Researcher: The target is the PTS EIIB type-1 domain of the PTS system beta-glucoside-specific EIIBCA component from Dickeya chrysanthemi.

Target sequence: MNYETLASEIRDGVGGQENIISVIHCATRLRFKLRDNTNANADALKNNPGIIMVVESGGQFQVVVGNQVADVYQALLSLDGMARFS

Starting nanobody, numbered sequentially: EVQLVESGGGLVQPGGSLTLSCAASGSTISGYIMAWYRQAPGKKRELVAGITGDGTTNYMDSVKGRFTISRDNAKNSVYLQMNSLRAEDTAVYYCTALEDYPHLPIARYYWGQGTLVTVSS

The predicted pose of the binder on its target:
Amino acid sequence: MNYETLASEIRDGVGGQENIISVIHCATRLRFKLRDNTNANADALKNNPGIIMVVESGGQFQVVVGNQVADVYQALLSLDGMARFS
Amino acid sequence: EVQLVESGGGLVQPGGSLTLSCAASGSTISGYIMAWYRQAPGKKRELVAGITGDGTTNYMDSVKGRFTISRDNAKNSVYLQMNSLRAEDTAVYYCTALEDYPHLPIARYYWGQGTLVTVSS
């Protein structure tokens, strides 16, 4: 599994790092707070084979990646400009 | 442990319909994200549809409007209604169950054995 590629696609799909206020994760989901949800491309994310679903709930933009979410989250924070969200 | 058994696959003509069933045992699936994946010969496995415990659904674009995922927690089962079938829908279809409890640090992921769907002109 190439988590760096998936993480890059997720960052771009949520509107890029400049659209991200914060990101955390639970056991299955990345949980983003975004500056503007309309900058996200939910359809592209839903069609990504590494993503199970996208849910907007509780003021969060959630990307369900499954039980590898911790690895995806670490890959996400390792992308250029993303370490500030740790 | 959760065991998943798919059924309902078969041979169907283009434009036809099938209902796939996924019976779960070993644990209740109410707290699980359930999904259907498919894999055609020579292609990567792809997510077809998913459904959360509270009923939120997602579909890949190519099946929207044609396929419907549903769950019946009382029967511990998940279904995929497939309408307007096309040759490109030919694949082995897999049911999956992913633990989705918000306080757990790690989620378990279970796969069924698969059921073959052939759409043949």
């Amino acid at each position: 599994m190439n988590y760096e590629t998936l993480a890059s696609e997720i960052r771009d799909g949520v509107g890029g790092q400049e659209n991200i206020i914060s990101v955390i994760h639970c056991a299955t989901r990345l949980r983003f707070k975004l500056r503007d949800n309309t900058n996200a491309n939910a359809d592209a994310l839903k069609n990504n084979p590494g993503i199970i679903m996208v849910v907007e709930s509780g003021g969060q933009f959630q990307v369900v990646v499954g039980n590898q979410v911790a690895d995806v989250y670490q890959a996400l924070l390792s992308l250029d400009g993303m370490a500030r969200f740790s | 442990e959760v065991q998943l058994v798919e059924s309902g696959g078969g041979l169907v003509q283009p434009g036809g319909s099938l209902t796939l069933s996924c019976a779960a045992s070993g644990s209740t699936i109410s707290g699980y994200i359930m999904a259907w994946y498919r894999q055609a010969p020579g292609k990567k496995r792809e997510l077809v549809a998913g459904i959360t415990g509270d009923g939120t659904t997602n579909y890949m674009d190519s099946v929207k409007g044609r396929f419907t995922i549903s769950r019946d927690n009382a029967k511990n089962s998940v279904y995929l209604q497939m309408n307007s079938l096309r040759a490109e829908d030919t694949a082995v279809y897999y049911c999956t169950a992913l633990e989705d409890y918000p306080h757990l640090p790690i989620a378990r992921y279970y796969w069924g054995q698969g059921t073959l769907v052939t759409v043949s002109s």

Modeller: All structures and effects on binding here are computational predictions, not measurements.

Researcher: What happens when the binder's tyrosine 109, in CDR3, goes to tryptophan?

Modeller: Predicted affinity rises, and this becomes the baseline, the design that further mutations are made on and compared with. Tyr109 rests against target Asn67. Trp109 keeps that contact and also reaches target Ile52 and Gly66, so the larger ring probably helps by covering more surface.

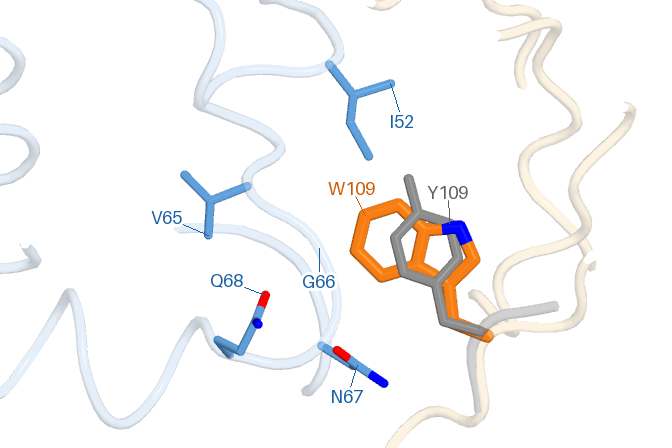
Tyrosine 109 to tryptophan, with the old side chain gray, the new one orange, and target Ile52, Val65, Gly66, Asn67 and Gln68 blue. The close-ups each come from a single predicted structure, whose polar contacts are dashed; the text counts only contacts that most of the models share.

Researcher: What about proline 102 to glutamate with histidine 103 to glycine, also in CDR3?

Modeller: The pair ranks better and is carried forward. Neither original residue holds a steady contact with the target. Glu102 forms a salt bridge with target Arg31, while Gly103 stays unengaged, and the binder's framework Met60 gains a contact with target Asn47. The new charge pairing is a plausible cause, but this step does not separate the mutations.

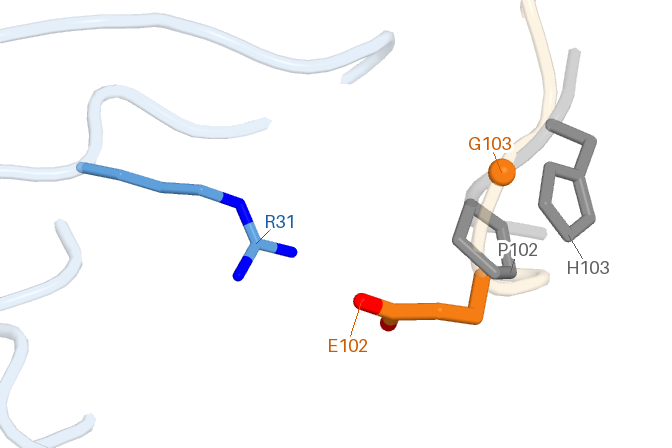
Proline 102 to glutamate and histidine 103 to glycine, with target Arg31.

Researcher: And asparagine 58 to phenylalanine in CDR2, with alanine 107 to phenylalanine in CDR3?

Modeller: That design is predicted to bind far worse, so the baseline stands. Asn58 hydrogen bonds to the backbone of target Lys46 and Ile52 and lies against Lys46 and Met53. Ala107 touches target Ala27, and its backbone hydrogen bonds to target Asn67. With both phenylalanines, the binder cannot be placed reliably. Lost hydrogen bonds or crowding could be responsible.

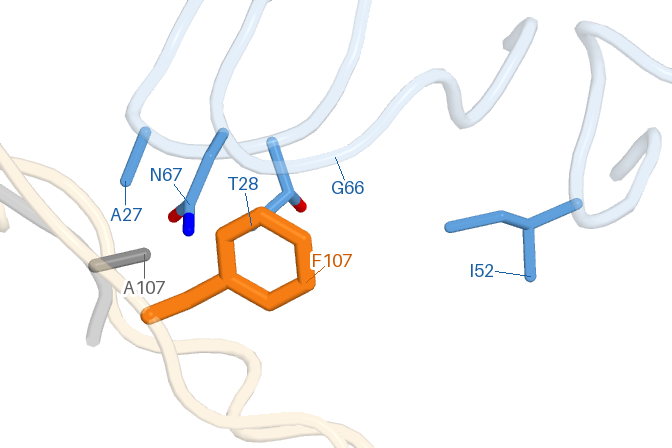
Alanine 107 to phenylalanine, with target Ala27, Thr28, Ile52, Gly66 and Asn67.

Researcher: How does proline 105 to threonine fare?

Modeller: Predicted affinity is essentially unchanged, and proline stays. Either residue at this CDR3 position only grazes target Ala27, so there seems little to gain or lose.

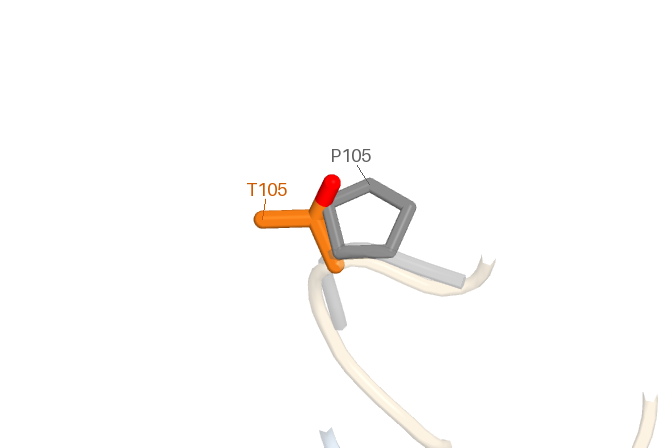
Proline 105 to threonine, with no target residue near enough to draw.

Researcher: What about its neighbour, leucine 104 to arginine?

Modeller: It underperforms in silico and is dropped. Leucine and arginine both make only marginal contact with target Ala27, so the contacts do not explain the loss.

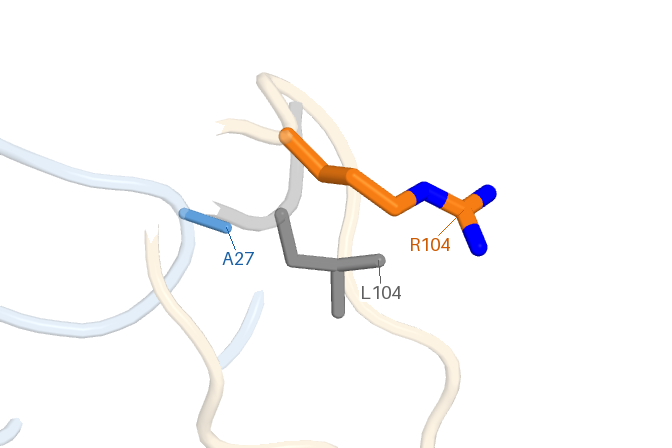
Leucine 104 to arginine, with target Ala27.

Researcher: Suppose we change glutamate 102 to glutamine and tryptophan 109 to threonine?

Modeller: Predicted affinity falls sharply, and neither is kept. Neutral Gln102 loses the salt bridge to target Arg31, and the small Thr109 loses the ring's contacts with target Ile52, Gly66 and Asn67. Elsewhere, the hydrogen bonds from Asn58 to target Lys46 and from Ala107 to target Asn67 disappear, as does Met60's contact with target Asn47. Binder Ile33 and Leu104 now lean on target Met53 and Ala27, respectively. This suggests that the whole binder shifts, though neither mutation can be singled out.

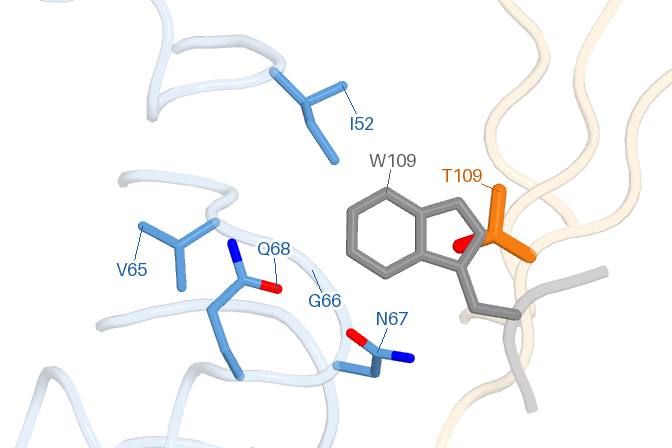
Tryptophan 109 to threonine, with target Ile52, Val65, Gly66, Asn67 and Gln68.

Researcher: In CDR2, what comes of threonine 52 to serine with threonine 57 to valine?

Modeller: This design is predicted to bind more tightly and becomes the baseline. Ser52 sits against target Met53, as threonine does. Val57 gives up Thr57's faint contact with that methionine, while binder Thr56 now settles against it. The loop may fit around the hydrophobic side chain better, but the credit belongs to the pair.

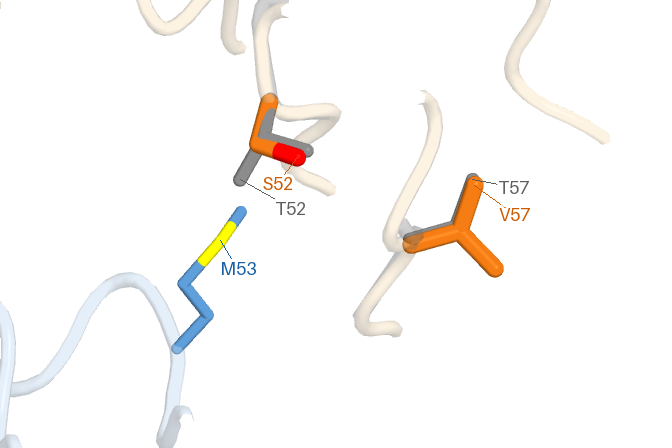
Threonine 52 to serine and threonine 57 to valine, with target Met53.

Researcher: What about isoleucine 33 to phenylalanine in CDR1, plus leucine 98 to phenylalanine in CDR3?

Modeller: They rank far worse and are set aside. In the baseline, Ile33 lightly brushes target Arg29, Ile52, Met53 and Val64, and Leu98 fits against target Thr28 and Gly66. The variant has no dependable bound arrangement. One or both rings may be too bulky for the space.

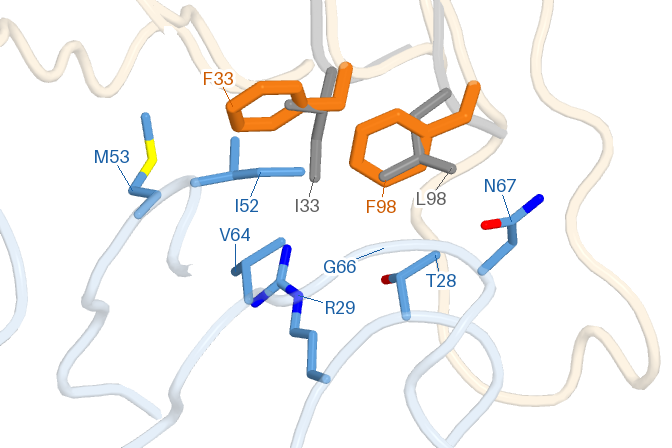
Leucine 98 to phenylalanine and isoleucine 33 to phenylalanine, with target Thr28, Arg29, Ile52, Met53, Val64, Gly66 and Asn67.

Researcher: And asparagine 58 to glutamine?

Modeller: It is predicted to bind more weakly, so Asn58 stays. Gln58 still lies against target Lys46 and Met53, but its hydrogen bonds go to the backbone of target Ile52 and Val54 instead of Lys46 and Ile52. Binder Met60 also picks up target Pro49. The amide is the same but sits one carbon farther out, which suggests that its exact placement matters.

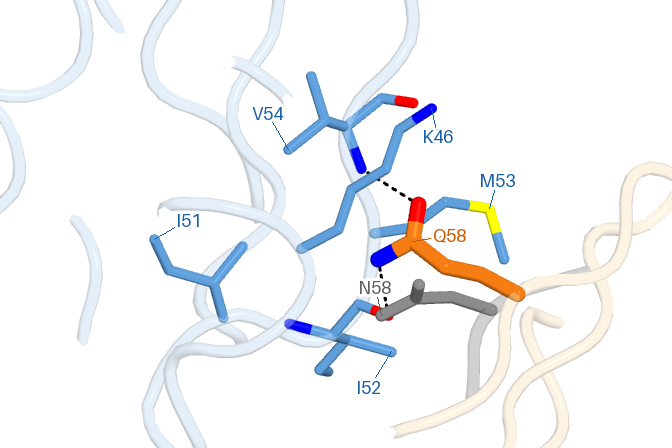
Asparagine 58 to glutamine, with target Lys46, Ile51, Ile52, Met53 and Val54.

Researcher: How does the binder respond to isoleucine 51 to valine in CDR2, with aspartate 100 to glutamate in CDR3?

Modeller: Predicted affinity falls, leaving the baseline in place. Binder position 51 only skims target Met53 either way. Glu100 keeps aspartate's hydrogen bond to target Thr28 and salbridge-forming charge pair with target Arg29, and adds close contact with Thr28. Nothing in those contacts accounts for the decline.

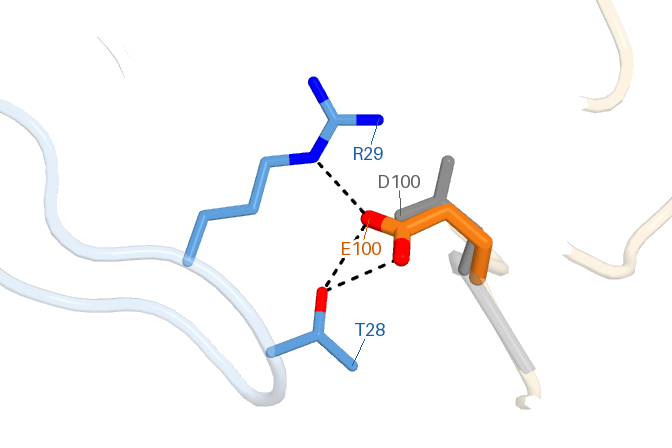
Aspartate 100 to glutamate, with target Thr28 and Arg29.

Researcher: What does a step with alanine 107 to leucine and tryptophan 109 to glutamine do?

Modeller: It underperforms in silico by a wide margin and is discarded. Ala107 normally meets target Ala27 and Asn67, and Trp109 covers target Ile52, Gly66 and Asn67. The mutated complex is too uncertain to assign contacts. Extra bulk at 107, loss of the ring at 109, or both could be the cause.

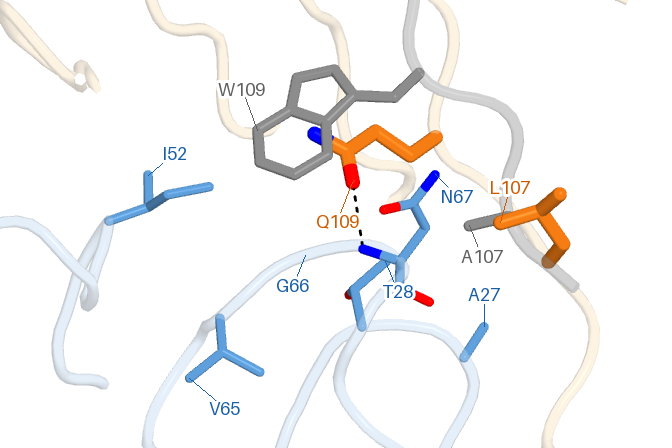
Tryptophan 109 to glutamine and alanine 107 to leucine, with target Ala27, Thr28, Ile52, Val65, Gly66 and Asn67.

Researcher: What about asparagine 58 to tyrosine?

Modeller: Predicted affinity falls steeply, and asparagine is retained. This mutation alone is enough to leave the binder without a reliable placement. A large ring probably cannot fit where the short amide reaches the backbone of target Lys46 and Ile52. That agrees with the milder loss for glutamine and the large one for the pair containing Phe58.

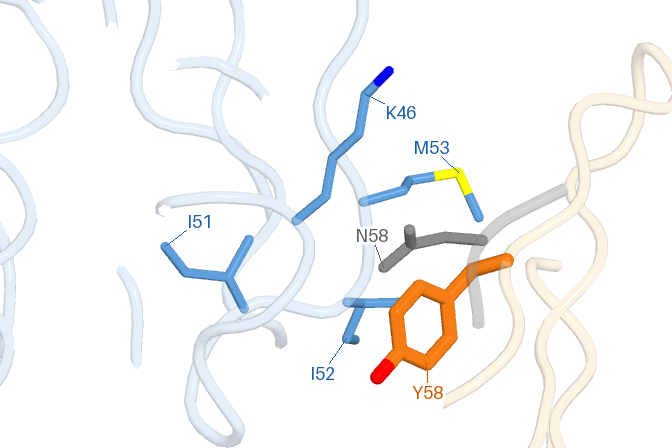
Asparagine 58 to tyrosine, with target Lys46, Ile51, Ile52 and Met53.

Researcher: And isoleucine 33 to leucine?

Modeller: That ranks worse, so Ile33 remains. In place of isoleucine's light touches on target Arg29, Ile52, Met53 and Val64, leucine presses more closely on Ile52 and Met53. Meanwhile binder Ala107 loses its contact with target Ala27. The different branching may improve the local fit at the expense of how CDR3 sits.

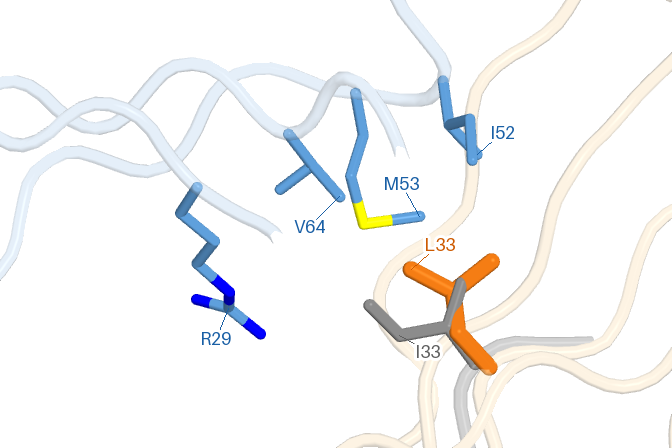
Isoleucine 33 to leucine, with target Arg29, Ile52, Met53 and Val64.

Researcher: What happens with serine 52 to threonine and glutamate 102 to proline, both starting residues?

Modeller: The design is predicted to bind worse, and the baseline holds. Thr52 contacts target Met53 just as serine does, but Pro102 loses the salt bridge to target Arg31. That again points to the charge pairing, although position 52 may contribute.

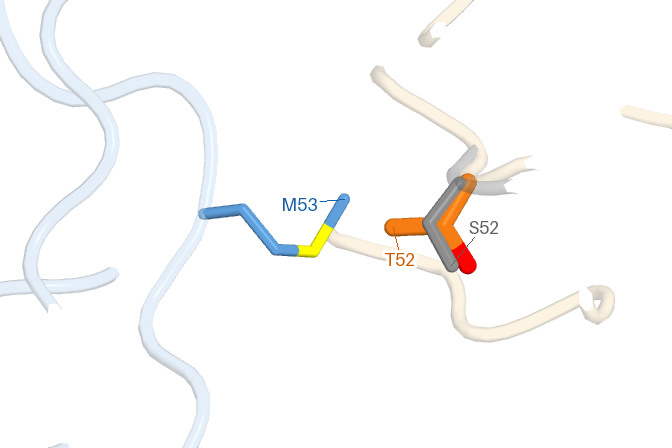
Serine 52 to threonine, with target Met53.

Researcher: How about threonine 56 to asparagine in CDR2, with arginine 108 to lysine in CDR3?

Modeller: It ranks about the same and is not adopted. Thr56 rests on target Met53, whereas Asn56 only brushes target Met53 and Val55. Lys108 keeps arginine's positive charge and its glancing contact with target Asn67. The interface appears to tolerate this pair of similar replacements.

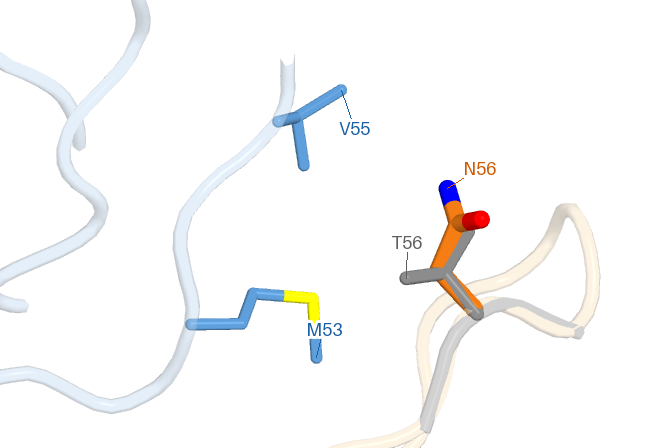
Threonine 56 to asparagine, with target Met53 and Val55.

Researcher: And isoleucine 33 to tryptophan with alanine 107 to leucine?

Modeller: This variant is predicted to bind far more weakly, and neither mutation is kept. No trustworthy bound structure emerges. Ile33 already borders target Arg29, Ile52, Met53 and Val64, and Ala107 sits against target Ala27 while bonding to Asn67, so enlarging either could push the surfaces apart.

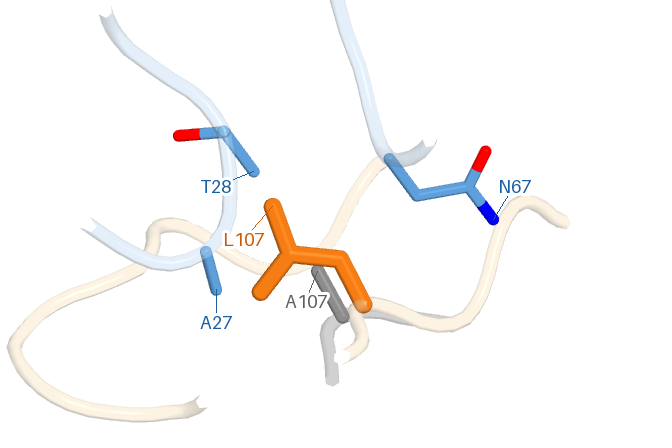
Alanine 107 to leucine, laid onto the earlier design's pose, with target Ala27, Thr28 and Asn67.

Researcher: Which design comes out best overall?

Modeller: The one combining tyrosine 109 to tryptophan, proline 102 to glutamate, histidine 103 to glycine, threonine 52 to serine and threonine 57 to valine. It ranks far better than the start, and its interface is predicted with confidence.

Final sequence: EVQLVESGGGLVQPGGSLTLSCAASGSTISGYIMAWYRQAPGKKRELVAGISGDGTVNYMDSVKGRFTISRDNAKNSVYLQMNSLRAEDTAVYYCTALEDYEGLPIARWYWGQGTLVTVSS

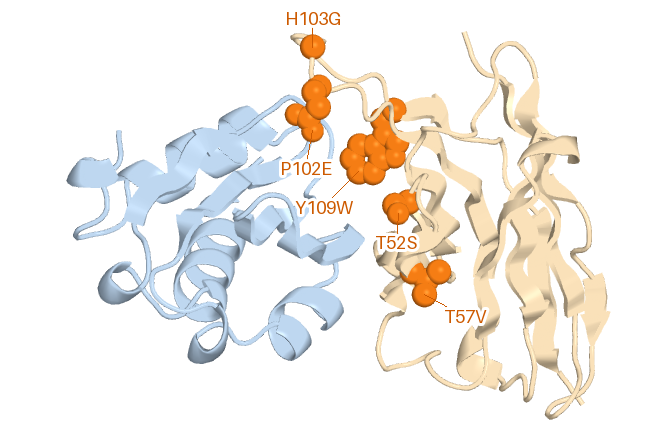
The whole final complex, with the target pale blue, the binder pale orange, and side chains that differ from the start as orange spheres.

Researcher: So what does this target want from a binder?

Modeller: In CDR3, the predictions favor a broad aromatic side chain at 109, where tryptophan covers target Ile52, Gly66 and Asn67. This is the only gain traced to a single mutation. They also favor acidic residues facing the target's arginines, Asp100 for Arg29 and Glu102 for Arg31, though neither is changed alone. Hydrophobic Leu98 fits against target Thr28 and Gly66, and small Ala107 lies close to target Ala27 and Asn67.

In CDR2, they favor the short amide of Asn58 for bonding to the target's backbone, with compact Ser52 and Thr56 around target Met53. The framework contributes too, with Leu47 on target Ile52, Met60 on target Asn47 and Asn48, and Asp61 hydrogen bonding to target Asn47.

The predictions argue against longer or aromatic side chains at binder position 58, leucine at 33 and arginine at 104. Every pair that enlarges 33, 98 or 107, or puts a smaller polar residue at 109, ranks far worse, so those changes are best avoided even though their separate effects are unknown.